# Designing a nanobody against SlyB from Sphingobacteriaceae

Target, the SlyB protein (possibly a single domain): MLKNKIKAALCAFTVTTLAFAGCASGQNYDTPADTVKLNKEYSELTSDIKDLNAKLVTAQNKTSGYQSKESSSARDAMSAAQESKETASTATNGNVSDSKKAMRQAKKANNKANEAEDAADDQKENSKDITDLNKKIEKKKERLSNLDKQKAAIMAQVASPTDN

Starting nanobody, numbered sequentially along the chain: QVQLQESGGGLVQPGGSLRLSCAASGSNLDLLPLGWYRQDPGKGRELVALINHLGITNYAGSVKGRFTISRDNAKNTVYLEMSSLKPEDTAVYYCNAFDFDDPPAFQLFWGQGTQVTVSS

Modelled complex:
Amino acid sequence: MLKNKIKAALCAFTVTTLAFAGCASGQNYDTPADTVKLNKEYSELTSDIKDLNAKLVTAQNKTSGYQSKESSSARDAMSAAQESKETASTATNGNVSDSKKAMRQAKKANNKANEAEDAADDQKENSKDITDLNKKIEKKKERLSNLDKQKAAIMAQVASPTDN
Amino acid sequence: QVQLQESGGGLVQPGGSLRLSCAASGSNLDLLPLGWYRQDPGKGRELVALINHLGITNYAGSVKGRFTISRDNAKNTVYLEMSSLKPEDTAVYYCNAFDFDDPPAFQLFWGQGTQVTVSS
Repeated sequence: MLKNKIKAALCAFTVTTLAFAGCASGQNYDTPADTVKLNKEYSELTSDIKDLNAKLVTAQNKTSGYQSKESSSARDAMSAAQESKETASTATNGNVSDSKKAMRQAKKANNKANEAEDAADDQKENSKDITDLNKKIEKKKERLSNLDKQKAAIMAQVASPTDN
Repeated sequence: QVQLQESGGGLVQPGGSLRLSCAASGSNLDLLPLGWYRQDPGKGRELVALINHLGITNYAGSVKGRFTISRDNAKNTVYLEMSSLKPEDTAVYYCNAFDFDDPPAFQLFWGQGTQVTVSS
């Protein structure tokens, strides 16, 4: 039975085939001498993904609250708009008191419409944050996958019986 | 004292399936195998599949869609599920753990290999 090697001899790569289709993705690490930099980037990506996932979970946990506030503020705006319409109709046939009530209701309806717009904007912003965080995470996972391939290429060449 | 033990190889007909296993002894989870390679006589080892600590996988183009790598950290084991096997998949398959954390003292662990033969 052949013994497995516990430690591999580290040989400098003498192969000149460092040119490959890596033109779209960050720095390439091609040799055992590059492993310190590779490991540093790998660790940073791992930490970054962990931090981004924490932010993603936070934004996702806020979604139901933003959706609920958007719905309730829209209902409040619709109700205030209907009340303003009704008091305006009464004011065309009424006295000074009815005219003042109609003015107060018109101001309330405007305030509720602005609150509903703000709630809708808050929901859109949270949705965009989730989308942006997912995109950042995916890009970093793609880079990690590329670094995994580079690790494998370094290992395959170290383990290969080559003359160079 | 870390050793890797491959199992699950054998003779199978084209279109058949095999499941390779690689168990680590020596109880160091940092040395858990990260990948499967295969080798024809007189050639270098070819990457087949990788899996990282986040479960992200990579496959050689020739096996994508047919092979699946997985890991069970509780059992210190990595698996290669091979389906739709072809004669060109005939090779010795090696699992591998590579300690990349200390560059001056790389530790490279290979198993003894398991033969997979796809033939009528």

All structures and binding outcomes here are computer predictions, not measurements.

## Design 1

Problem: Characterise the predicted effect of I56A on binding.

Solution: Unfavourable: predicted binding suffers. The binder's Ile56, in CDR2, rests against target Lys141. With the much shorter alanine, no reliable pose emerges, so contacts cannot explain the decline. The starting nanobody remains the parent sequence.

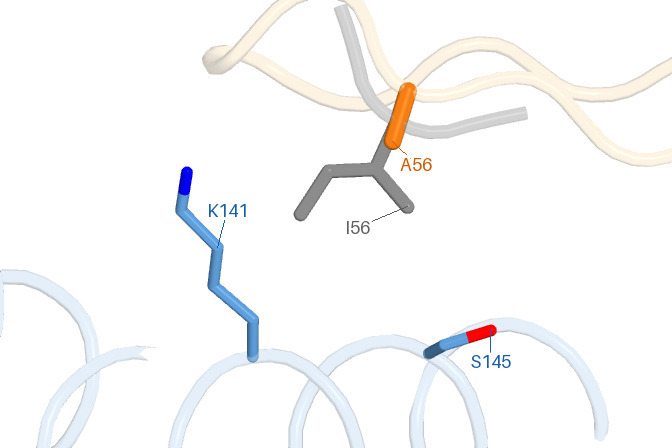
I56A beside target Lys141 and Ser145, with the old side chain gray, the new one orange and target residues blue. Throughout, dashed lines are the polar contacts of just the one model drawn; only those that persist from model to model count as bonds in the text.

## Design 2

Problem: Is F98W expected to be deleterious to binding?

Solution: No; it is predicted to be advantageous. Phe98, in CDR3, touches only target Met155. Tryptophan also reaches target Thr35, Asn39 and Lys151, and hydrogen-bonds to Asn39. Its larger ring and NH donor probably help it bridge two helical stretches. Elsewhere, binder Pro33 meets target Tyr42, while binder Trp110 leaves target Ala159. F98W joins the parent sequence.

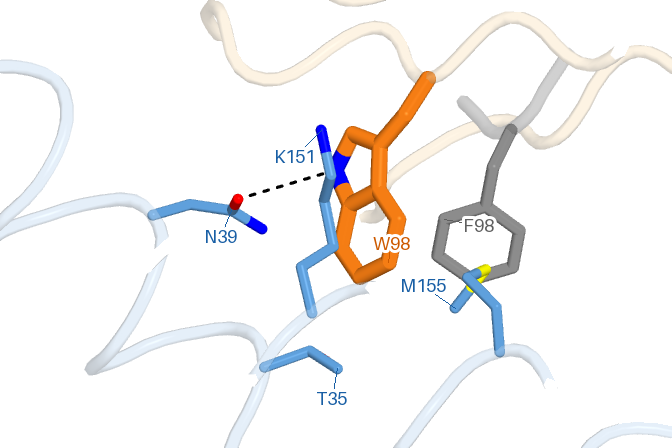
F98W with target Thr35, Asn39, Lys151 and Met155.

## Design 3

Problem: If I56F+F106L were adopted, would it be worth keeping for binding purposes?

Solution: No, modelled binding declines. Phe56 retains target Lys141 and adds Leu144. In CDR3, Phe106 only grazes target Thr35 and Asn39, whereas leucine settles against Thr35. These apparent gains do not explain the result, and neither replacement can be singled out. Both are dropped.

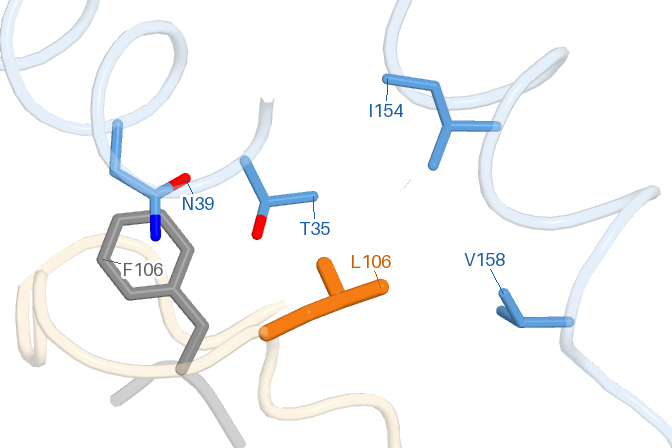
F106L with target Thr35, Asn39, Ile154 and Val158.

## Design 4

Problem: Up, down or flat: predicted binding after I56N+N58H?

Solution: Down. Polar Asn56 makes only glancing contact with target Lys141. In CDR2, Asn58 hydrogen-bonds to target Ser145 and lies against Lys149; histidine preserves both and adds a bond to Asp148. Binder Asp101 gains a bond to target Ser43, but binder Phe100 loses its packing against target Asn39. Lost packing may outweigh the new bonds, though either replacement could be responsible. Neither is kept.

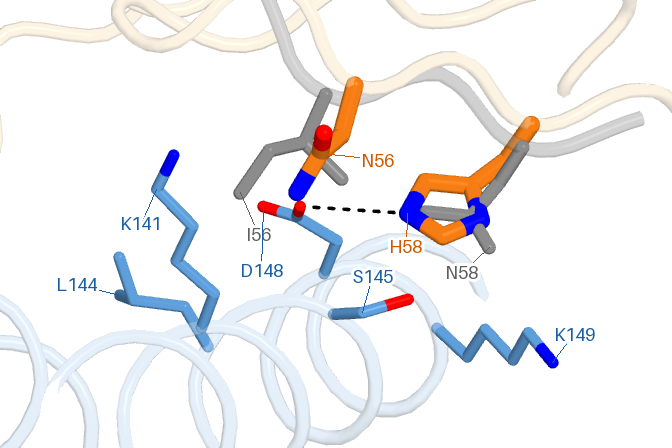
I56N+N58H with target Lys141, Leu144, Ser145, Asp148 and Lys149.

## Design 5

Problem: With Trp98 now present, is the I56A variant predicted to bind worse than the parent sequence?

Solution: No, they are comparable. Ala56 gives up target Lys141 and finds no stable partner. The pose shifts: binder Asn58 loses its bond to target Ser145, and binder Phe100 trades packing on target Asn39 for Thr46. Trp98 may make Ile56 less necessary than it is in Design 1. The parent sequence is unchanged.

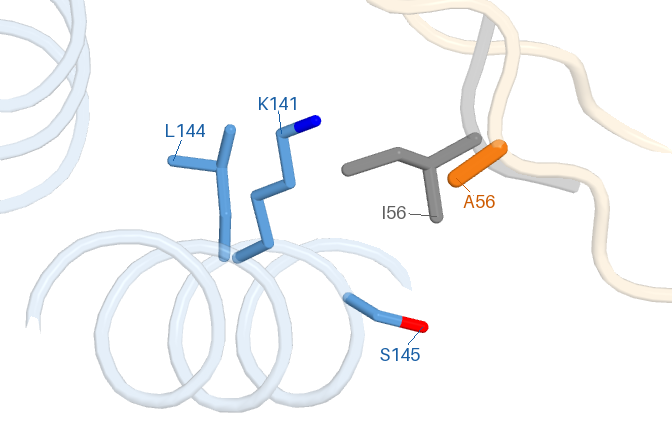
I56A with target Lys141, Leu144 and Ser145.

## Design 6

Problem: Characterise the computed effect of N58Y on binding.

Solution: Unfavourable: computed binding suffers. Tyrosine still leans on target Lys149 but lacks asparagine's hydrogen bond to Ser145, although binder Tyr37 gains one to the backbone of target Ala152. Design 5 tolerates losing the Ser145 bond, so the ring's bulk may also matter. Asn58 stays.

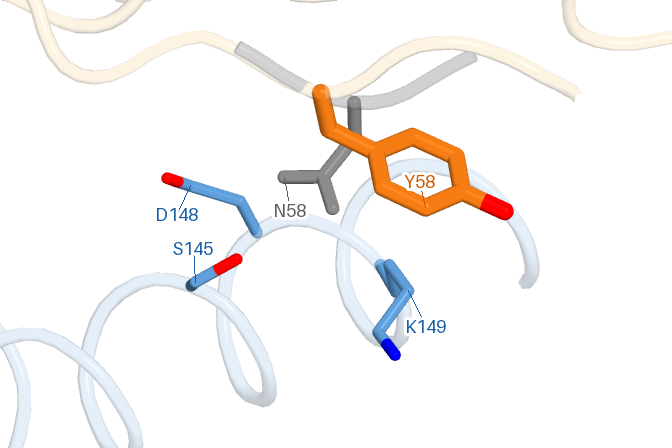
N58Y with target Ser145, Asp148 and Lys149.

## Design 7

Problem: Is N52G predicted to be deleterious to binding?

Solution: Yes, severely. Asn52, in CDR2, hydrogen-bonds to target Asp148, and with glycine no dependable pose is found. Removing the side chain plausibly costs an anchor and loosens the loop. Asn52 is retained.

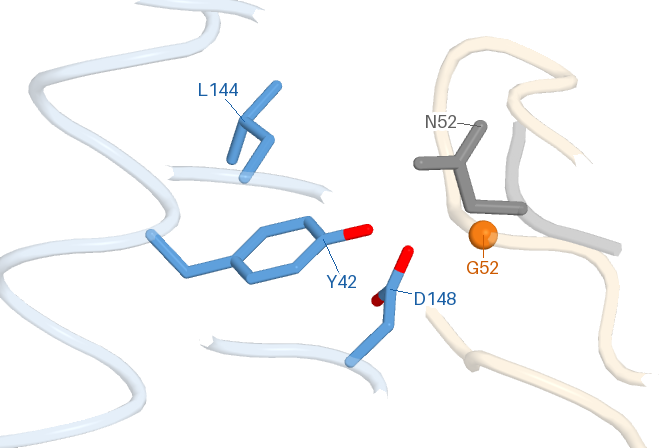
N52G with target Tyr42, Leu144 and Asp148.

## Design 8

Problem: Would L50N be worth keeping for binding purposes?

Solution: Yes, predicted binding improves. Leu50, in CDR2, presses against target Asp148, which asparagine merely brushes. Binder Phe100 also shifts its packing from target Asn39 to Thr46. A polar amide may be a better neighbour for the carboxylate than a hydrophobic group is. L50N enters the parent sequence.

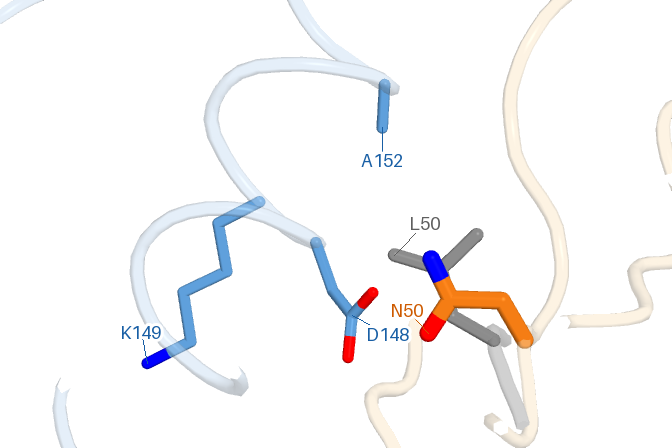
L50N with target Asp148, Lys149 and Ala152.

## Design 9

Problem: Up, down or flat: modelled binding after N96D+L108I?

Solution: Up. In CDR3, Asn96's hydrogen bond to target Lys151 becomes a salt bridge from aspartate. Leu108 lies against target Met155, whereas isoleucine lies against Lys151. Pairing the lysine's charge while covering its hydrocarbon stem is a plausible benefit, but the two contributions cannot be separated. Both are carried forward.

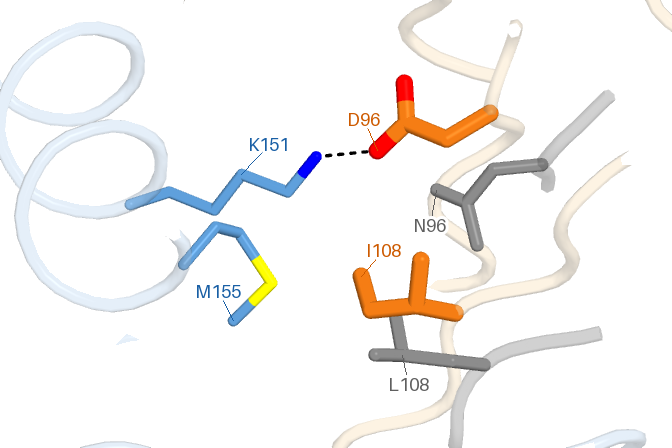
N96D+L108I with target Lys151 and Met155.

## Design 10

Problem: Is the W98F variant expected to bind worse than the parent sequence?

Solution: Yes, worse. Trp98 now contacts target Leu38, Tyr42 and Lys151 and hydrogen-bonds to Asn39. Phenylalanine still touches Leu38, Asn39 and Lys151 but loses Tyr42 and the bond. Binder Phe100 also loses its backbone bond to target Asn39, and binder Phe106 exchanges target Asn39 and Lys151 for Val158. Tryptophan appears to organise the surrounding loop, and it stays.

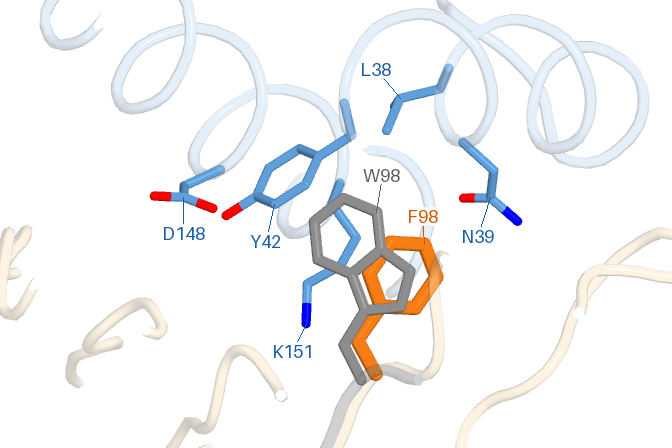
W98F with target Leu38, Asn39, Tyr42, Asp148 and Lys151.

## Design 11

Problem: Characterise the modelled effect of D99M on binding.

Solution: Neutral: modelled binding is essentially unaltered. Aspartate and methionine at this CDR3 position both only skim target Asn39, which probably explains why swapping a charge for a hydrophobic chain matters little. Asp99 remains.

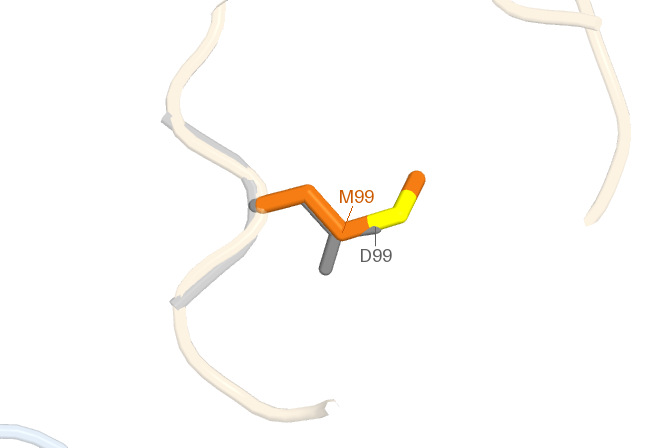
D99M, with no target residue near enough to draw.

## Design 12

Problem: Is W98Q computed to be deleterious to binding?

Solution: Yes, strongly. Glutamine hydrogen-bonds to target Lys151 and touches Met155, but abandons tryptophan's contacts with Leu38, Asn39 and Tyr42. Target Lys151 loses its bonds to binder Tyr37 and Asp96, and binder Phe100 loses its backbone bond to target Asn39. A flexible amide seems a poorer substitute than even phenylalanine for the broad ring. Trp98 is kept.

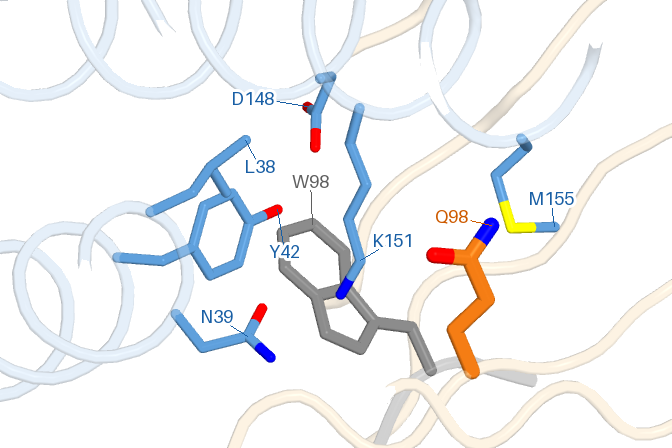
W98Q with target Leu38, Asn39, Tyr42, Asp148, Lys151 and Met155.

## Design 13

Problem: If N52Y+F109K were adopted, would it be worth keeping for binding purposes?

Solution: No, predicted binding declines sharply. In the parent sequence, Asn52 bonds to target Asp148, while Phe109 in CDR3 scarcely reaches target Asn164. The variant yields no trustworthy pose. Design 7 makes the loss of Asn52 the likelier cause, but F109K may contribute. Both are discarded.

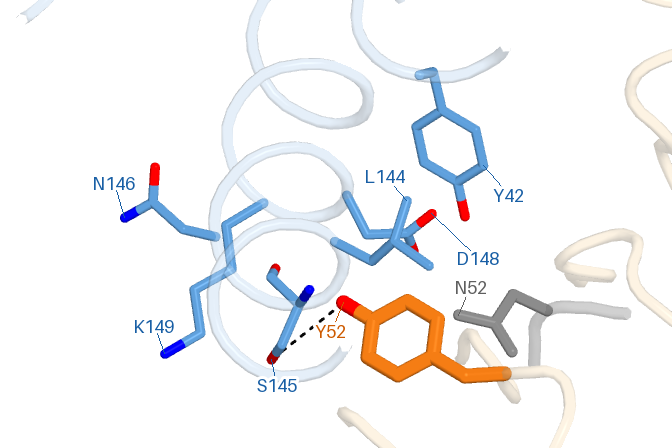
N52Y with target Tyr42, Leu144, Ser145, Asn146, Asp148 and Lys149.

## Design 14

Problem: Up, down or flat: expected binding after I56L?

Solution: Flat. Leucine sits against target Lys141 as isoleucine does, consistent with their similar size and hydrophobicity. Binder Asn50 gains a hydrogen bond to the backbone of target Asp148, without evident benefit. The parent sequence keeps Ile56.

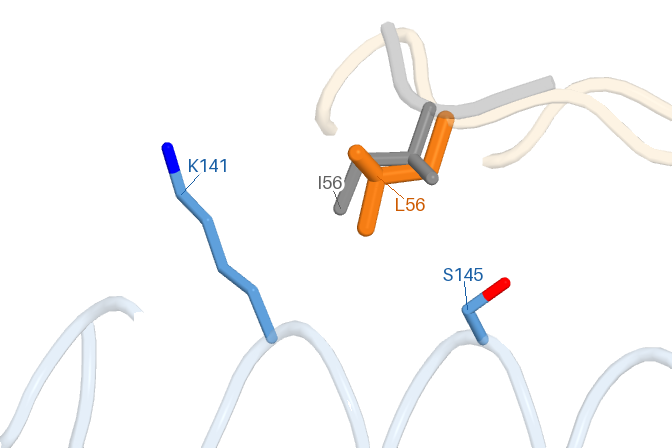
I56L with target Lys141 and Ser145.

## Design 15

Problem: Is the P33F variant predicted to bind worse than the parent sequence?

Solution: Yes, far worse. Pro33, in CDR1, rests on target Tyr42; phenylalanine instead meets Asp148 and Lys151, and the pose shifts. Despite some new contacts, binder Tyr37 loses its bond to target Lys151, and binder Leu54 leaves target Ile49 and Lys141. The ring is probably too bulky for this spot. Pro33 stays.

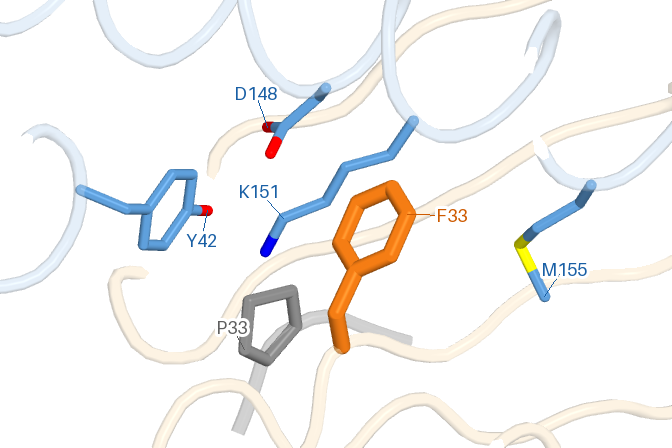
P33F with target Tyr42, Asp148, Lys151 and Met155.

## Design 16

Problem: Characterise the predicted effect of I108V on binding.

Solution: Neutral: predicted binding hardly moves. The smaller valine touches target Met155 instead of Lys151. Isoleucine's contact with the lysine therefore looks dispensable, hinting that N96D matters more in Design 9. Ile108 is retained.

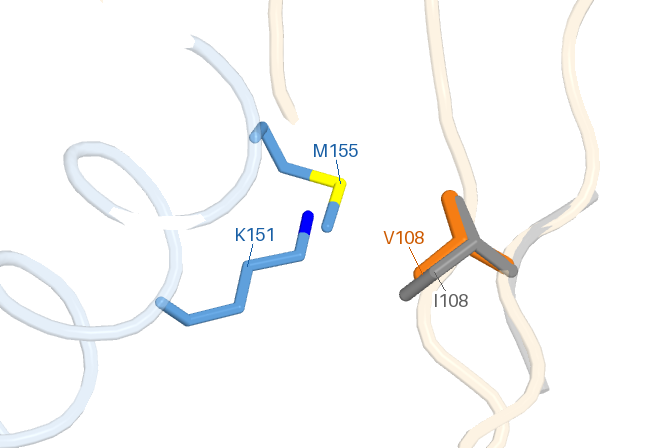
I108V with target Lys151 and Met155.

## The best design and what the target wants

The best design comes from Design 9 and carries L50N+N96D+F98W+L108I. It is predicted to bind far better than the starting nanobody, with moderate confidence in the modelled interface.

Final sequence: QVQLQESGGGLVQPGGSLRLSCAASGSNLDLLPLGWYRQDPGKGRELVANINHLGITNYAGSVKGRFTISRDNAKNTVYLEMSSLKPEDTAVYYCDAWDFDDPPAFQIFWGQGTQVTVSS

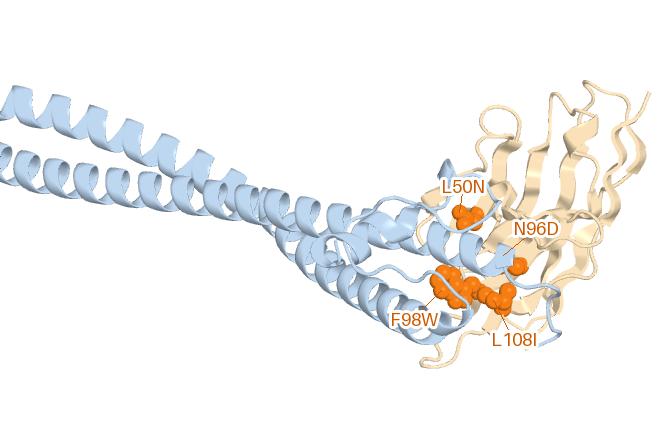
The final complex, with the target pale blue, the binder pale orange and side chains that differ from the start as orange spheres.

The predictions favour a binder that spans two helical stretches of the target, Thr35 to Ile49 and Lys141 to Ala156. The clearest preference is for tryptophan at binder position 98, which covers target Leu38, Tyr42 and Lys151 while bonding to Asn39. Target Lys151 appears to welcome an acidic partner at binder position 96, alongside the hydrogen bond from framework Tyr37. Near target Asp148, the models favour small polar binder residues: Asn52 to supply a hydrogen bond, and asparagine over leucine at position 50.

Compact Pro33 and Asn58 are preferred on the binder, facing target Tyr42 and Ser145 respectively. Binder His53, Leu54, Phe100 and Phe106 supply further packing, though none is tested alone. Binder positions 56 and 108 accept similar aliphatic side chains, and position 99 tolerates methionine. The predictions argue against shrinking Trp98, removing Asn52, or placing large aromatic rings at binder positions 33 and 58.